Q: Which surface of the target does this nanobody cover?

A: The target is bacterial leucine-responsive regulatory protein, and the nanobody covers a helical stretch, the loop and strand that follow it, and part of a separate loop. Both the interfaces and the shifts in binding are computed, not measured.

Q: Here is the target: MDSVDWQLLDALQQDSSQSNQSLAERFGLSPATCLRRVRRLREAGWIVREAAILDPERVGALLTAVIEVSLDRQDAGALDAFETRVVAEQAVQQCYRVSPGPDFVLIATVRDMPGYQALAQRLFTTDANVRNVKAFFSVKRAKFDPRVPLPSPSEPSAAASSSRS

And the starting nanobody: QVQLVESGGGLVQAEGSLRLSCLVSGDTSGSNFIGWYRQAPGKQREFVARIDWFGLTGYADSVRGRFTISKDNSKKTLYLQMGSLQPEDTAVYYCRLSGEDSYWGQGTQVTVSS

Structure prediction before any mutation:
Amino acid sequence: MDSVDWQLLDALQQDSSQSNQSLAERFGLSPATCLRRVRRLREAGWIVREAAILDPERVGALLTAVIEVSLDRQDAGALDAFETRVVAEQAVQQCYRVSPGPDFVLIATVRDMPGYQALAQRLFTTDANVRNVKAFFSVKRAKFDPRVPLPSPSEPSAAASSSRS
Amino acid sequence: QVQLVESGGGLVQAEGSLRLSCLVSGDTSGSNFIGWYRQAPGKQREFVARIDWFGLTGYADSVRGRFTISKDNSKKTLYLQMGSLQPEDTAVYYCRLSGEDSYWGQGTQVTVSS
């Protein structure tokens, strides 16, 4: 990984639809060198997958829930069991183990309140280990950005080691 | 403070029916689930059925189709209608209210004779 590889990753995470020619010109690379570097980054697993980000307004009315889940038993096996069930649900977009506070925070998207109720019944109401669920329903998605901060040549150790999210 | 008092337990023959009641008193704000658990001798306490804050129900697979949970808010009472009882249903049955805090009743004994 050199500074050009980081620049390519940053450009790709912002917009991966750019042509190889456009990327090469942007970073002063030959088209062959750019293609080889990008291929290496994909083959090494730096880019997990590529997906389009859709406009939710054009898809229709969707309901997003931010869900805090607390369990009775919190040993590693109990946490793993709940997590496994949750990550299998297509409606669950994100699942975080958290501390302190609840045991998990989930982000889920469903069509409507009956859709949320069905999900909650499957994941929480029938799970004996679930003690409490608090759901907050999004009224506006002010920002959604899947980009991650990347090291820069001047600050990679300070930025990479920061606990700031 | 919350108090839960179970009643309706007893001895019943296999294939019989029984209705358990749980009287709820105190401040139940902050609760998300109300339901029934049971503990047979030598076994761990297990989930039976509960009602979520939407009023939807959840059942353990072992009781689905045989037991019905319901509540009467005017009487502050949770019910468990148990049908087609088998000796395996013999246990102490506990009422539970859970949310930010968890509250348990003292339990009521159900014994199903073969």

What touches what?

A: Numbering each chain sequentially, the binder's CDR1 and CDR3 meet the target strand around R131 to V133, while CDR2 lies along the helical stretch and loop. CDR3 also reaches target D72. Each trial makes replacements in the incumbent, the best nanobody so far.

Q: What do N32I and G99S do in trial 1?

A: Predicted affinity falls, so the start remains the incumbent. In CDR1, isoleucine cannot make N32's hydrogen bond to the backbone of target V133. In CDR3, S99 loses glycine's backbone hydrogen bond to target R131. Either loss could be responsible.

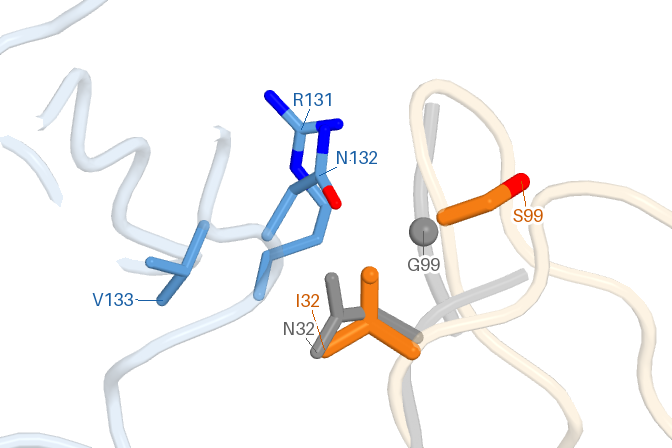
N32I and G99S near target R131, N132 and V133, with old side chains gray, new ones orange and target residues blue. Only one of the repeated predictions is pictured each time, with dashes for its possible hydrogen bonds; only those that persist from model to model count as bonds in the text.

Q: And R50N with F54L, both in CDR2, in trial 2?

A: Predicted binding is greatly reduced. Binder R50 hydrogen-bonds to the target backbone at F124, T125, D127 and V130, whereas the shorter asparagine reaches only T125. Leucine keeps F54's contact with target Y116 but loses M113 and Q117. New packing elsewhere apparently cannot compensate.

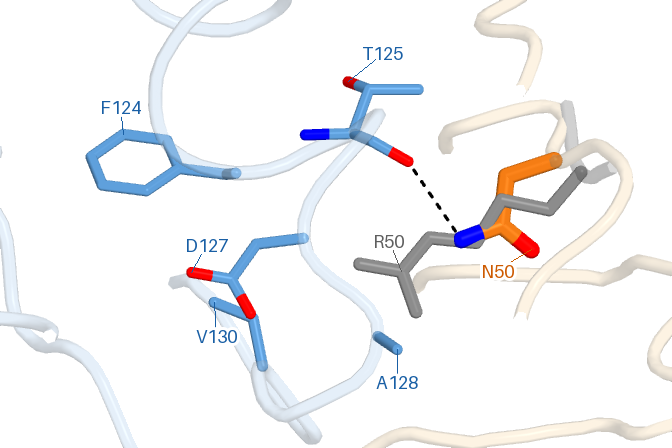
R50N beside target F124, T125, D127 and V130.

Q: What about N32S in trial 3?

A: This variant is predicted to bind more tightly and becomes the incumbent. Serine keeps the bond to target V133's backbone, and also hydrogen-bonds to and rests against target N132. Binder G99 gains a backbone-to-backbone bond with target R131. A small polar residue probably fits this strand more snugly.

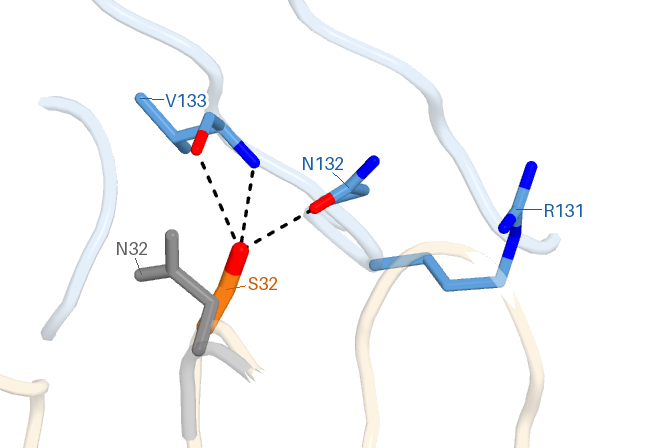
N32S beside target R131, N132 and V133.

Q: How does trial 4, L56G with S102V, fare?

A: Predicted affinity rises, and both are carried forward. In CDR2, glycine gives up leucine's packing against target Q117 and Q121. In CDR3, valine settles against target R131, where serine has no lasting contact. It may suit the hydrocarbon part of that arginine, but neither replacement is tested alone.

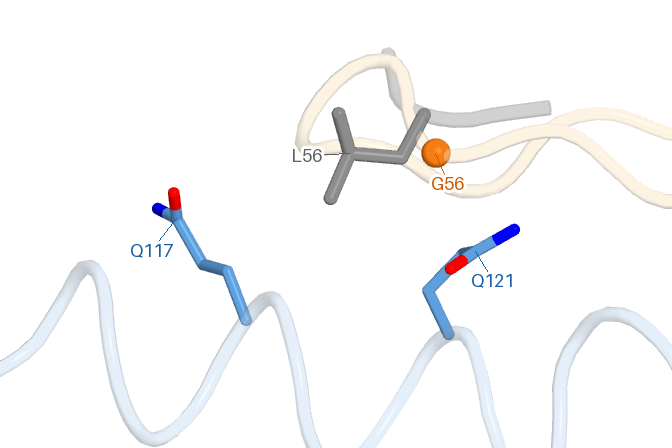
L56G near target Q117 and Q121.

Q: Trial 5 makes R96Q and S98T in CDR3. What happens?

A: The pair is expected to hurt binding. Neutral glutamine loses R96's salt bridge to target D72, and binder G99 loses its backbone-to-backbone bond. Threonine preserves serine's contacts with target R131, making the missing charge the likelier cause.

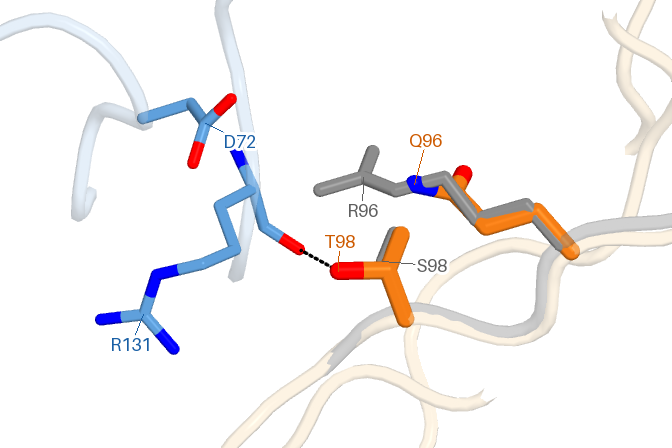
R96Q and S98T with target D72 and R131.

Q: And F54Q in trial 6?

A: Predicted binding is essentially unchanged, so the incumbent keeps F54. Glutamine still lies against target Q117 but leaves Y116, suggesting that the aromatic contact is dispensable.

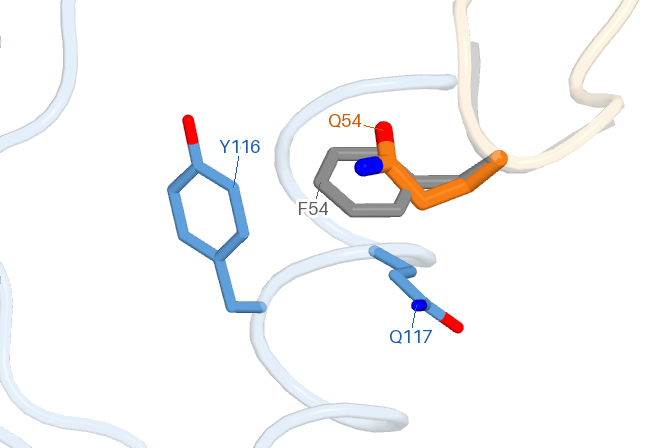
F54Q beside target Y116 and Q117.

Q: What does G99D do in trial 7?

A: Predicted affinity falls sharply. An aspartate near target R131 might look attractive, but binder positions 99 and 100 both lose their backbone hydrogen bonds to that residue. Glycine probably allows a loop shape that a side chain disrupts, which also fits G99S.

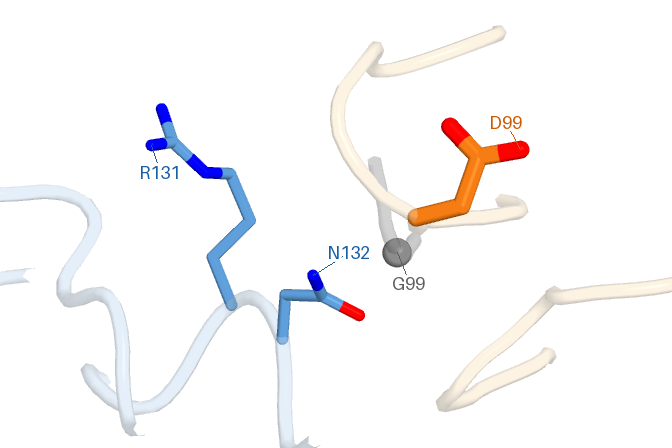
G99D near target R131 and N132.

Q: What about G30N, in CDR1, in trial 8?

A: Predicted affinity holds about level, and G30 stays. Either residue only grazes target N132, and a new contact between binder R50 and target A128 brings no evident benefit.

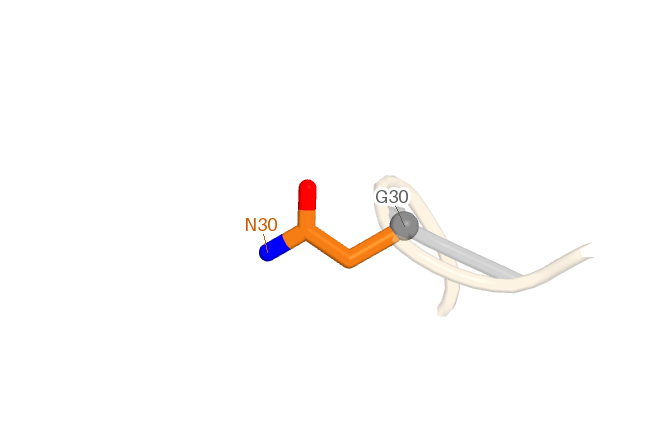
G30N, with no target residue near enough to draw.

Q: Trial 9 swaps charges with R96E and E100R. How does that go?

A: The variant is predicted to bind far more weakly. Binder R96 loses its salt bridge to target D72, and binder E100 loses the one it makes in the incumbent to target K134. Backbone bonds to target R131 go too. The loop's net charge is the same, so the placement of charges seems to matter.

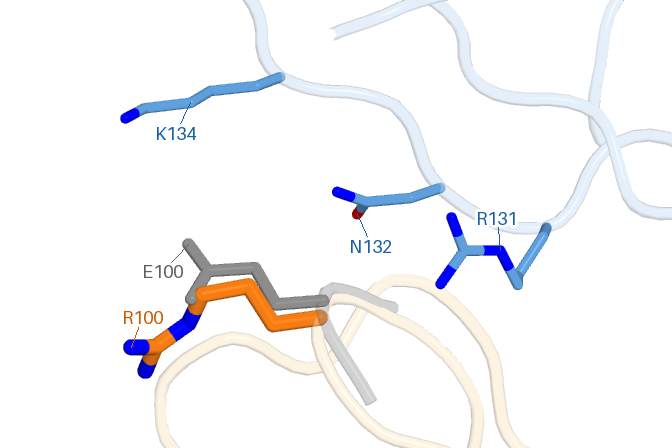
E100R near target R131, N132 and K134.

Q: And F33I with D52N in trial 10?

A: Together they are predicted to impair binding severely. CDR1's F33 nestles among target F124, T125, V130, R131 and V133, a patch the smaller isoleucine merely brushes. In CDR2, N52 keeps the hydrogen bond to target T125 but not the packing, and R50 shifts its bonds from target F124 and T125 to A128. Losing the ring plausibly unsettles the site, though D52N may contribute.

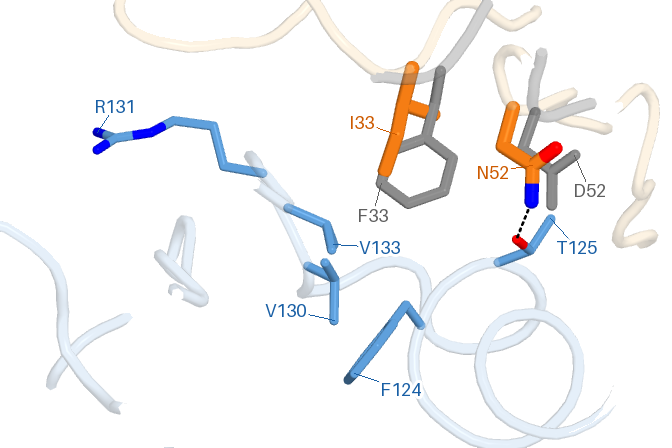
F33I and D52N among target F124, T125, V130, R131 and V133.

Q: What comes of W53I and G58A, in CDR2, in trial 11?

A: Predicted binding is improved, and both enter the incumbent. Alanine's methyl group sits against target T125 and T126, which glycine hardly reaches, although binder R50 stops packing against T125. Position 53 makes no stable contact either way, so alanine is the more obvious explanation, but its effect is not isolated.

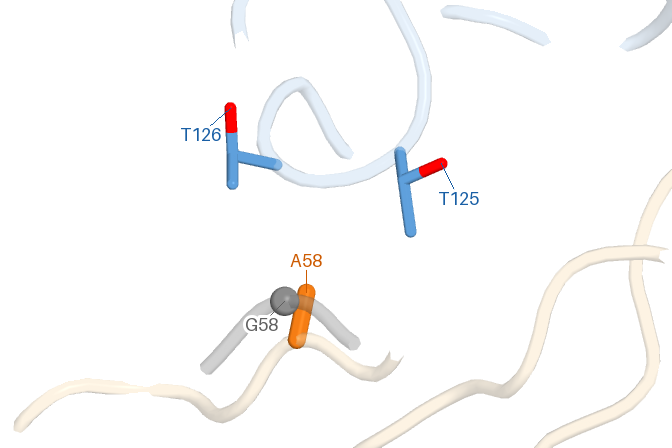
G58A beside target T125 and T126.

Q: How about S32D with F54N in trial 12?

A: Predicted affinity falls steeply. Aspartate retains serine's contacts and adds packing against target V133. Asparagine loses target Y116, as the tolerated F54Q does, and binder S98 no longer packs against target R131. These contacts do not explain so large a drop, though partly burying a charge at 32 might.

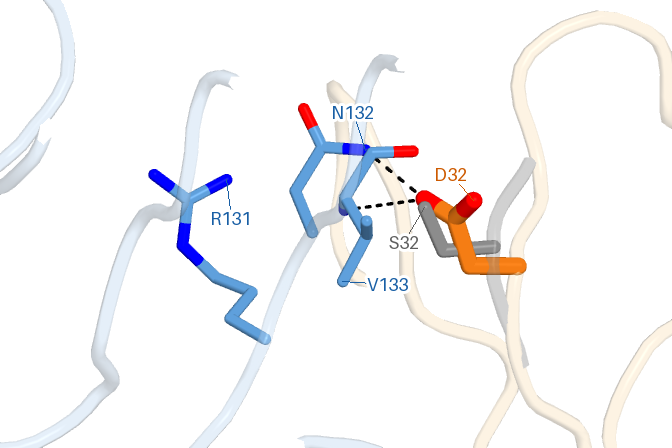
S32D beside target R131, N132 and V133.

Q: And T57E with D101W in trial 13?

A: They are expected neither to help nor to hurt appreciably, and neither is kept. CDR2 position 57 still bonds to target Q121 through its own backbone, so its side chain may matter little. CDR3 position 101 only skims target R131, even as tryptophan.

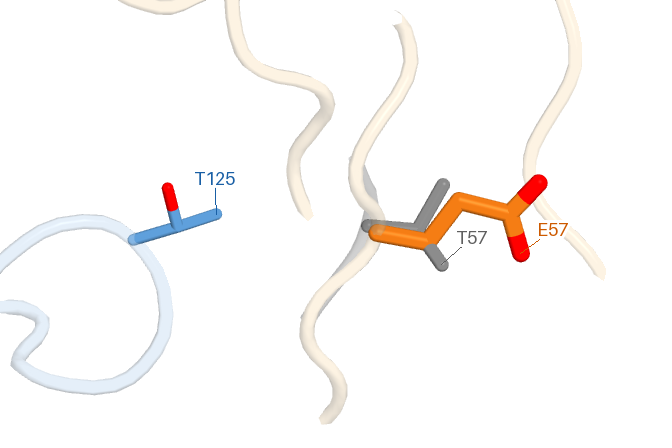
T57E near target T125.

Q: What do G30A and R50Y do in trial 14?

A: Predicted binding is much reduced. No reliable binding pose emerges, so the new contacts are unknown. Since G30N is tolerated, suspicion falls on tyrosine, which is unlikely to reproduce arginine's fan of hydrogen bonds to the target backbone.

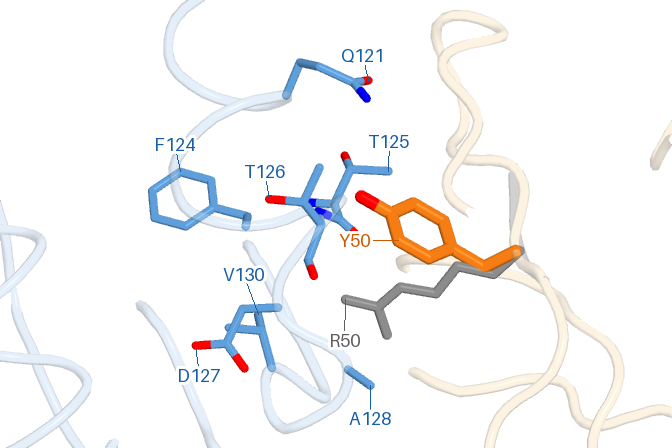
R50Y, overlaid on the incumbent's pose, near target F124, T125, D127 and V130.

Q: And D52Q with G99N in trial 15?

A: This pair is predicted to impair binding greatly. Glutamine keeps aspartate's contacts with target T125, but binder positions 99 and 100 again lose their backbone bonds to target R131. The resemblance to G99D points to the lost glycine.

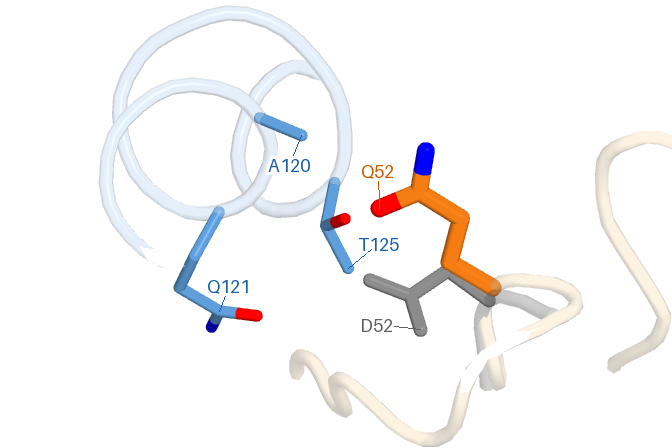
D52Q near target A120, Q121 and T125.

Q: Which design is best overall?

A: The incumbent from trial 11, carrying N32S, W53I, L56G, G58A and S102V. Its interface is confidently modelled, and it is predicted to bind far more tightly than the start.

Its sequence is: QVQLVESGGGLVQAEGSLRLSCLVSGDTSGSSFIGWYRQAPGKQREFVARIDIFGGTAYADSVRGRFTISKDNSKKTLYLQMGSLQPEDTAVYYCRLSGEDVYWGQGTQVTVSS

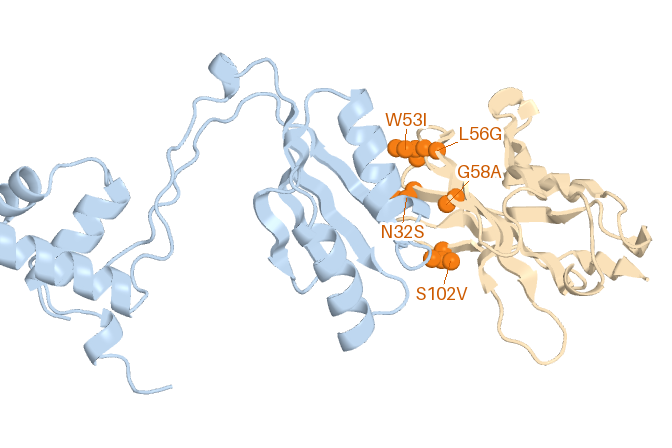
The final complex, with the target pale blue, the binder pale orange and side chains that differ from the start as orange spheres.

Q: So what does this target want from a binder?

A: Around target F124 to V130, the predictions favor the binder's aromatic F33 for packing and long R50 for donating hydrogen bonds to the backbone. Along the target strand, they favor a small, neutral, polar residue at binder position 32 and glycine at 99. They also favor matched charges, with binder R96 facing target D72 and binder E100 facing target K134, and small hydrophobic residues at 58 and 102. Of these preferences, only S32 and G99 rest on single replacements.

Binder positions 30, 54, 57 and 101 appear to tolerate some variation. The predictions argue against adding a side chain at 99, removing or reversing those paired charges, shrinking F33, replacing R50 and, less certainly, placing an acid at 32.